# Minibinder mutations against a Streptomyces helicase-associated domain-containing protein

The target was a helicase-associated domain-containing protein from Streptomyces, possibly just one domain of it. Its binding site combined a largely hydrophobic helical surface with neighbouring loops.

Target sequence: MPFPDLSLEQADNPYSEWLADQIAALPRLTTIQHELLGQIPLRHPLACLLRRPRGYSAWAFHKGLREAYLFWRTHQHLAVPSTYRGDDGDDPLLLRRWLSERRRSVTRLTTQQINALQALDMRWR

Starting minibinder, 65 residues: MSRDRDRVRDEPRRELEYYEDLIRRIARIAAENSDDPDNNGWLDDLVGIIAYQLWVARRAIKRRR

Computed backbone of the complex, before any changes:
Amino acid sequence: MPFPDLSLEQADNPYSEWLADQIAALPRLTTIQHELLGQIPLRHPLACLLRRPRGYSAWAFHKGLREAYLFWRTHQHLAVPSTYRGDDGDDPLLLRRWLSERRRSVTRLTTQQINALQALDMRWR
Amino acid sequence: MSRDRDRVRDEPRRELEYYEDLIRRIARIAAENSDDPDNNGWLDDLVGIIAYQLWVARRAIKRRR
Repeated sequence: MPFPDLSLEQADNPYSEWLADQIAALPRLTTIQHELLGQIPLRHPLACLLRRPRGYSAWAFHKGLREAYLFWRTHQHLAVPSTYRGDDGDDPLLLRRWLSERRRSVTRLTTQQINALQALDMRWR
Repeated sequence: MSRDRDRVRDEPRRELEYYEDLIRRIARIAAENSDDPDNNGWLDDLVGIIAYQLWVARRAIKRRR
């Protein structure tokens, strides 16, 4: 799935792989790099991955969404095995458990959060 | 008093001004960090994305007449 362009629908964004690489590299980006990345004006529901979250709960959601995106980009689904561990050096996220918790609490998610997960083909059952 | 006229004409113009300001900000940051080779390559890629998106936006404005 190509990353969306700024103001036009384009199936073949030539920078989509670069953007995906930046999402994977987010924990290693400098604050300046992350701030600049977040200023790219994208209209896709996943553009929130490029923006710095504000506050602890937004950071927690952002971390889980990033791991879901990386899994989805490789596997093209979110049927995560129970043994899967995310790529996090200090505190690996248990992605399957995180996804289950989002399903159980879907009424507490914002519309933007729901749209981002649906862009990854999230199943709410 | 011209706010309504400015709103109708200004949205694509504001978008172009935003991209141009972003490129200037990136150029300033690149000049301030010219000693860090990891940043220079990364900043070149970012400039490429914004320039591409600016070109797309300019094209869309021309199509609207």

Initially, binder helix 2 laid Trp42, Leu46 and Ile49 across a patch including target Trp18, Leu36 and Ile40, while helix 1 met target Leu36, Gln39 and Pro41. However plausible, all structures and binding effects here were predicted, not measured. Below, residues belong to the binder unless labelled as the target's.

## Helix 2 and the target's helical surface

Leu46 to Gln, in helix 2, was predicted to destabilize the complex. The leucine had nestled among target Trp18, Leu36 and Ile40, whereas the mutant could not be placed reliably. Burying a polar amide there was probably costly, and Leu46 stayed.

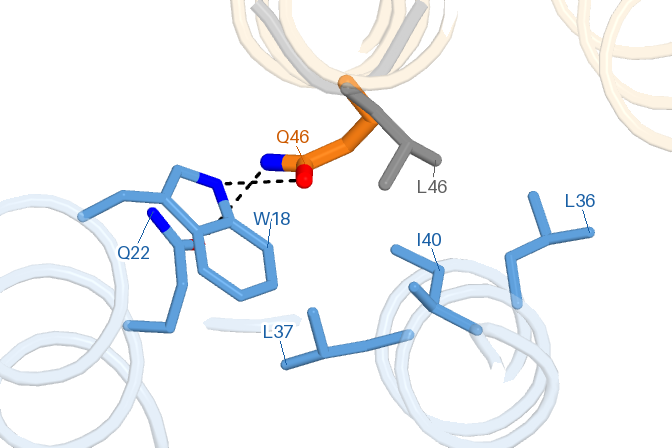
Leu46 to Gln near target Trp18, Leu36 and Ile40, with the old side chain gray, the new one orange and target residues blue. Here and below, any dashes link polar atoms that lie close in one sampled model; the description keeps to bonds found in a majority of the models.

Asp45 to Gln with Tyr52 to Phe, both in helix 2, gave a predicted stabilization and became the best design so far. Gln45 still leaned on target Trp18 but lacked the aspartate's hydrogen bond to it. Phe52 kept target Pro14 and Tyr15 and added target Leu6, while Leu54 and Ala57 reached target Phe3. Shedding a charge or a hydroxyl may have eased burial, though neither mutation was tested alone.

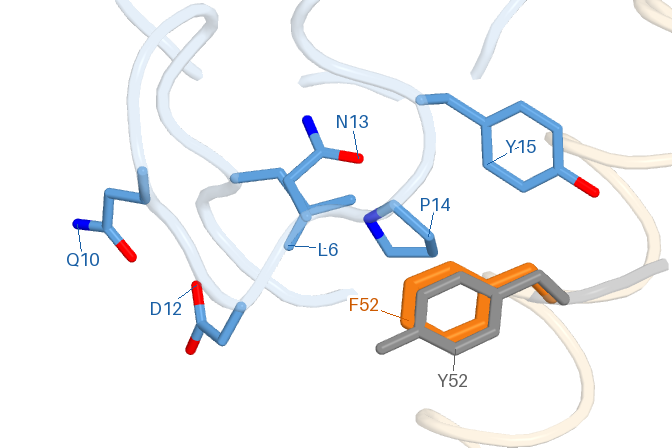
Tyr52 to Phe near target Leu6, Pro14 and Tyr15.

Val8 to Glu in helix 1 and Asn39 to Met in helix 2 were together predicted to stabilize the complex, and both were kept. Position 8 had no lasting target contact before or after. Met39 replaced a hydrogen bond to target Gln33 with packing against it, a plausible but unproven source of the gain.

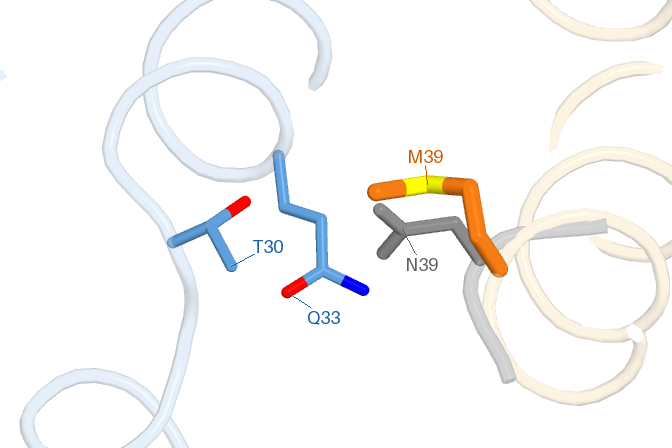
Asn39 to Met near target Thr30 and Gln33.

Arg25 to Tyr in helix 1, paired with Leu43 to Glu in helix 2, destabilized the modelled complex and was dropped. Tyr25 rested against target Leu36 and Gln39 but gave up the arginine's hydrogen bond to the latter. Glu43 lost the leucine's faint touch on target Leu36. A new backbone hydrogen bond between Asp38 and target Gln33 apparently did not compensate.

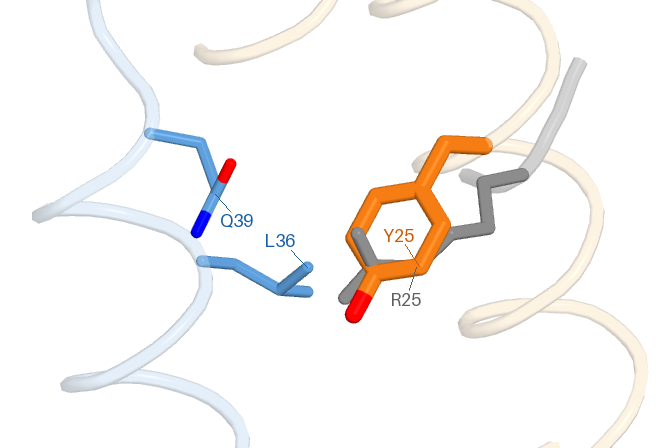
Arg25 to Tyr near target Leu36 and Gln39.

Gln45 to Leu was predicted to destabilize the complex greatly, so the glutamine stayed. It had lain against target Trp18, but the mutant had no dependable binding arrangement. Since Asp and Gln were both accommodated, this position may need a polar tip.

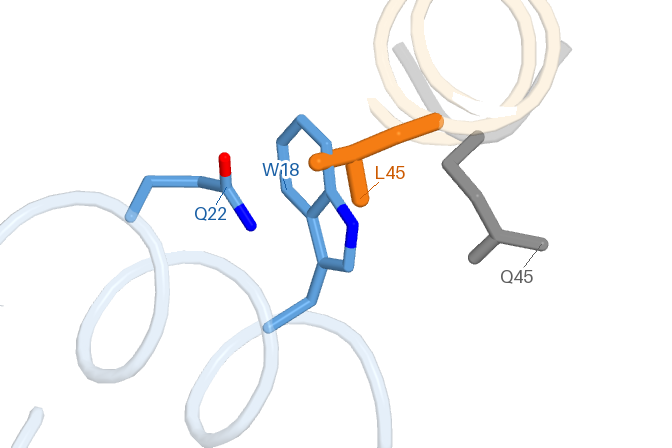
Gln45 to Leu, overlaid on the earlier design's pose, near target Trp18 and Gln22.

## Around target Tyr15

Gly48 to Ile, in helix 2, left predicted stability about the same and was not adopted. The glycine's backbone hydrogen bond to target Tyr15 disappeared, and isoleucine found no steady partner. The binder shifted, losing some packing with target Trp18 and Leu19. The contacts did not explain why this cost so little.

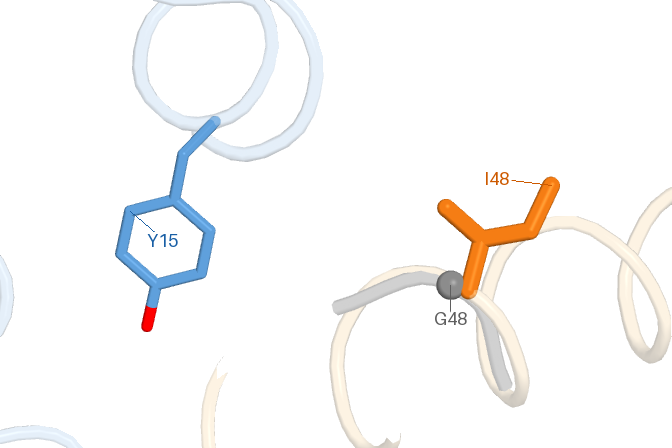
Gly48 to Ile near target Tyr15.

Changing the neighbouring Ile49 to Phe stabilized the predicted complex and was carried forward. Isoleucine had touched target Tyr15, Trp18 and Leu19; the ring left the tryptophan but added target Asn13, Ile40 and Leu42. As the binder shifted, Gly48 and Phe52 let go of target Tyr15, Gln45 picked it up, and Phe52 met target Asp12 and Asn13. The larger nonpolar side chain seemed to bridge the two loops better.

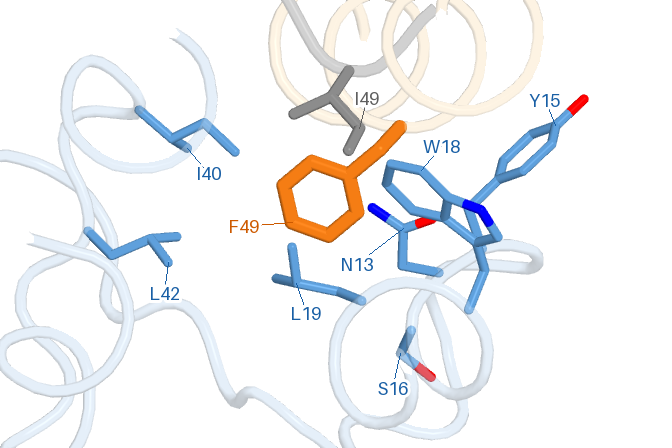
Ile49 to Phe among target Asn13, Tyr15, Leu19, Ile40 and Leu42.

## From target Leu36 to Pro41

For Tyr19 to Phe in helix 1 with Leu46 to Lys, the prediction was a large destabilization, and neither was kept. Tyr19 had rested on target Pro41, and Leu46 on target Trp18, Leu36 and Ile40, but no trustworthy placement emerged for the mutant. A buried lysine charge was the likelier culprit, given the earlier glutamine result, although Phe19 could have contributed.

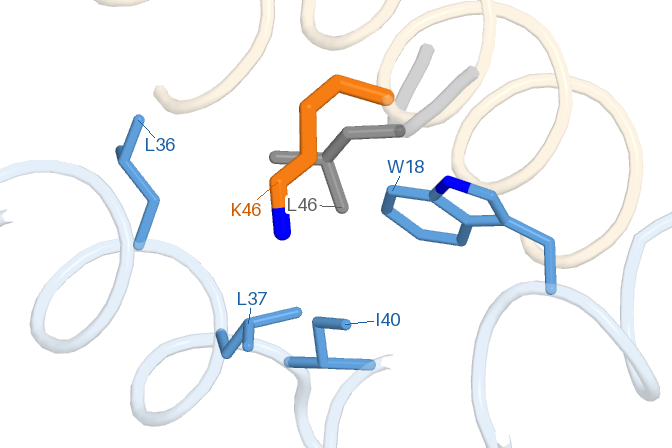
Leu46 to Lys, overlaid on the earlier design's pose, near target Trp18, Leu36 and Ile40.

Tyr18 to Met, in helix 1, was predicted to stabilize the complex, giving a new best design so far. Methionine kept the tyrosine's contact with target Pro41 but not target Phe3. Meanwhile, Tyr19 gained packing against target Ile40, and Arg25 against target Leu36 and Gln39. A slimmer, flexible side chain perhaps let the helix settle more snugly.

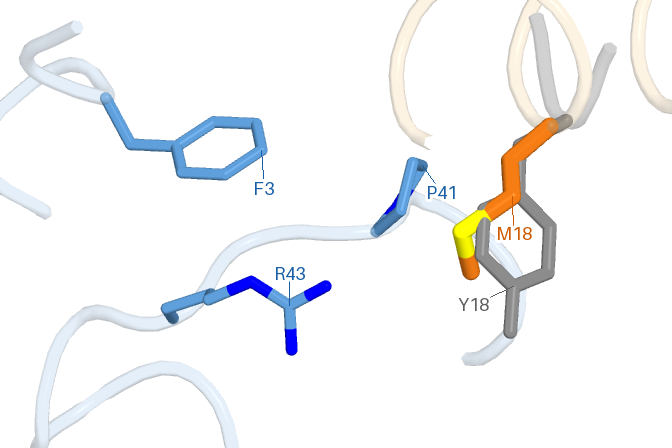
Tyr18 to Met near target Phe3 and Pro41.

Combining Tyr19 to Trp with Gln53 to Met in helix 2 destabilized the computed complex, so both were set aside. Trp19 exchanged target Phe3 for Leu42. Met53 touched target Leu6 but lost the glutamine's hydrogen bond to target Asn13, from which Phe49 also parted. These polar links may have mattered more than the new packing.

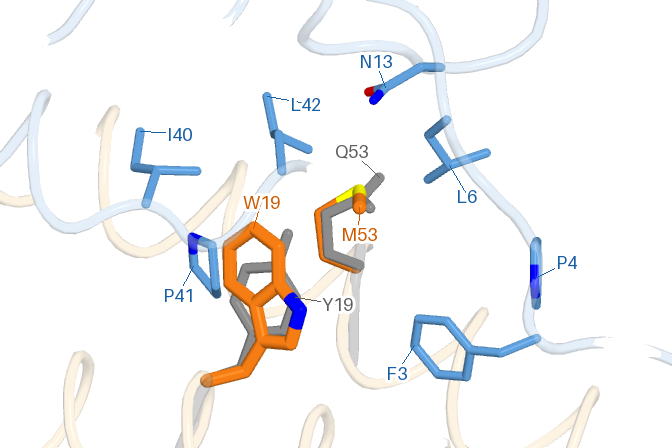
Tyr19 to Trp and Gln53 to Met near target Leu6, Asn13, Pro41 and Leu42.

Leu43 to Trp brought a large predicted destabilization and was discarded. Where leucine had only grazed target Leu36, tryptophan sat against it. Despite some gains elsewhere, Tyr19, Arg25 and Ile29 lost packing with target Ile40, Leu36 and Ile32, respectively. The bulky ring may have disturbed the seating of helix 1.

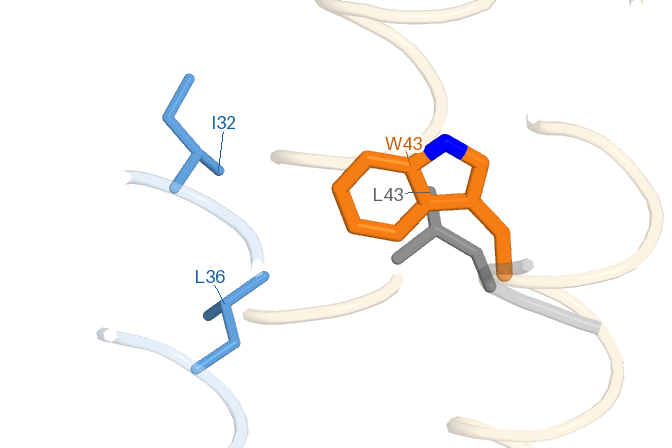
Leu43 to Trp near target Ile32 and Leu36.

## Helix 1 and target Arg43

Glu15 to Asp with Tyr19 to Trp was predicted to destabilize the complex and was not retained. The shorter acid preserved the salt bridge to target Arg43, but both positions lost target Phe3. Gln53 also lost its hydrogen bond to target Asn13. Both mutants containing Trp19 had now fared worse, though neither isolated its effect.

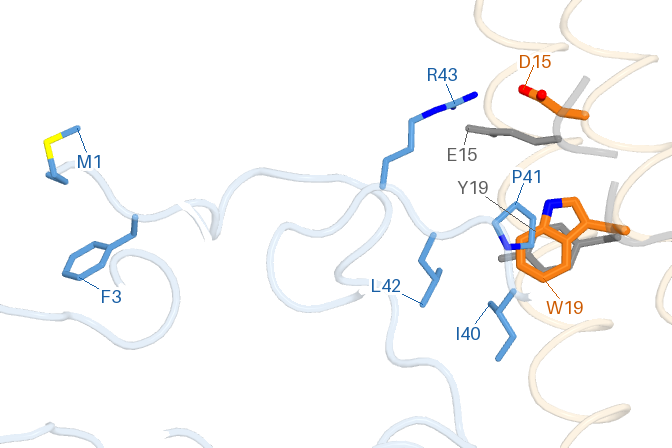
Glu15 to Asp and Tyr19 to Trp near target Phe3, Pro41 and Arg43.

Glu11 to Gln made little difference to predicted stability, and the best design so far stood. A salt bridge to target Arg43 became a hydrogen bond plus packing, apparently an even trade.

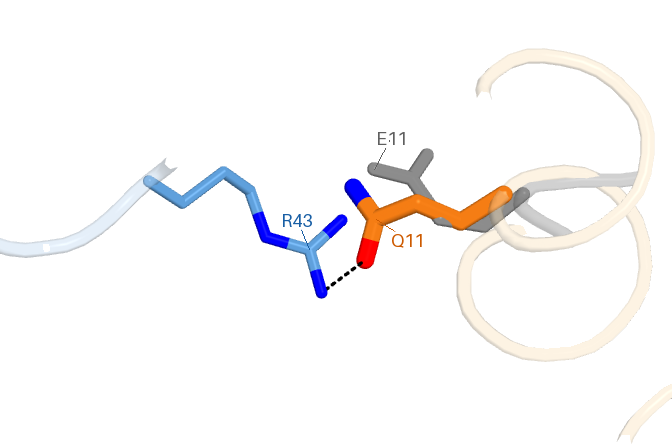
Glu11 to Gln near target Arg43.

When Glu11 to Gln was joined by Pro12 to Leu, the mutant was predicted to stabilize the complex and was adopted. Gln11 gave up the salt bridge and only brushed target Arg43, as did Leu12, where proline had made no steady contact. Glu8 now formed a salt bridge with that arginine, and Phe52 reached target Ala11. Because Gln11 alone had been neutral, the gain pointed to Leu12, by itself or in combination. Removing proline, which lacks a backbone NH, may have regularized the helix.

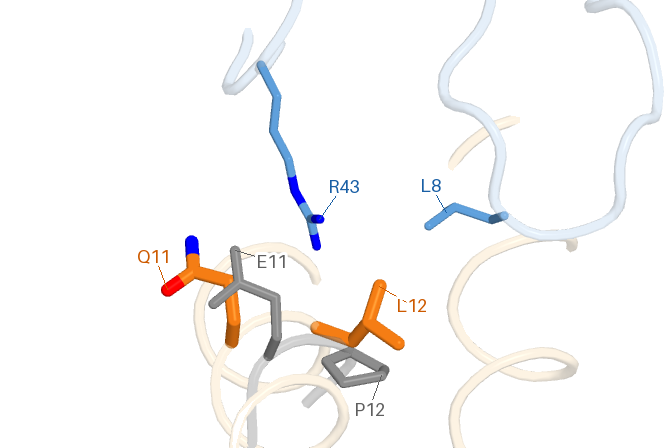
Glu11 to Gln and Pro12 to Leu near target Leu8 and Arg43.

## Target Asn13 and the hydrophobic patch

Leu46 to Ile with Phe49 to His strongly destabilized the modelled complex, and neither was carried forward. Ile46 kept the leucine's partners and added target Leu37. His49 touched target Ile40 but lost target Leu42 and Asn13, including the backbone hydrogen bond to the latter. Glu8 lost its salt bridge too. The smaller, more polar ring, isoleucine's branching near the backbone, or both could have been responsible.

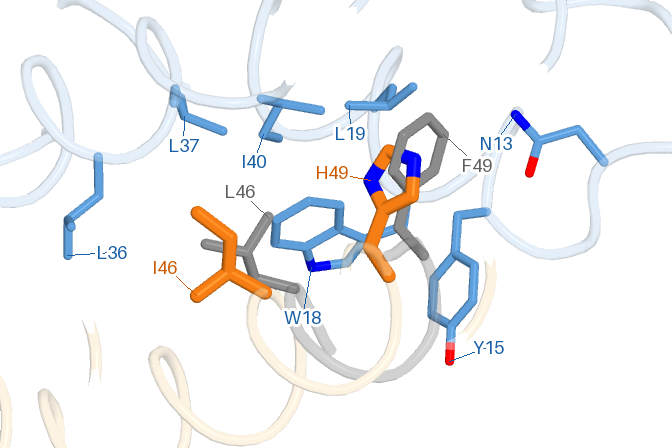
Leu46 to Ile and Phe49 to His near target Asn13, Trp18, Leu37 and Ile40.

Ile29 to Val in helix 1, together with Gln53 to Arg, was predicted to destabilize the complex and was dropped. The shorter valine held target Ile32 but no longer reached target Leu36. Arg53 traded the hydrogen bond to target Asn13 for glancing loop contacts, and Phe49 also separated from that asparagine. Either mutation might have explained the decline.

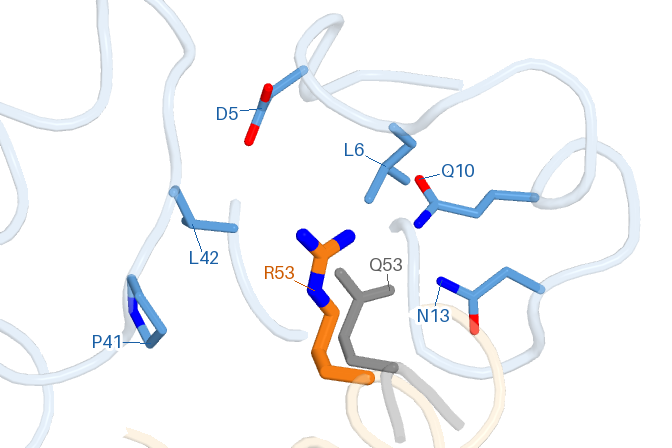
Gln53 to Arg near target Asp5, Leu6, Asn13, Pro41 and Leu42.

## The whole interface

The best design overall carried Val8 to Glu, Glu11 to Gln, Pro12 to Leu, Tyr18 to Met, Asn39 to Met, Asp45 to Gln, Ile49 to Phe and Tyr52 to Phe. Its complex was predicted to be far more stable than the starting one, with a confidently modelled interface.

Final sequence: MSRDRDRERDQLRRELEMYEDLIRRIARIAAENSDDPDMNGWLDQLVGFIAFQLWVARRAIKRRR

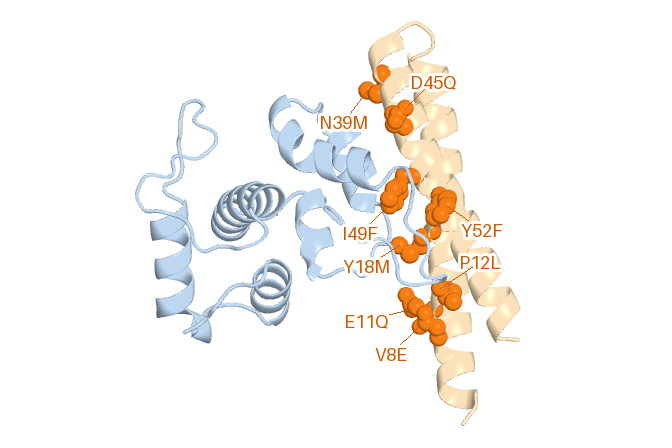
The final complex, with the target pale blue, the binder pale orange and side chains that differ from the start as orange spheres.

The predictions favored a hydrophobic centre, with Trp42 and Leu46 against target Trp18 and Leu36, flanked by Met39 and a polar Gln45. At the loop around target Asn13, they favored aromatic Phe49 and Phe52 beside a hydrogen-bonding Gln53. On helix 1, the preferred design placed flexible Met18 and aromatic Tyr19 on target Pro41, Arg25 and Ile29 along target Leu36, and acidic Glu8 and Glu15 by target Arg43, with leucine replacing proline at 12.

The predictions argued against a polar residue at 46, leucine at 45 and tryptophan at 43. With less certainty, because these mutations came in pairs, they also disfavored tryptophan at 19, histidine at 49 and replacing Gln53.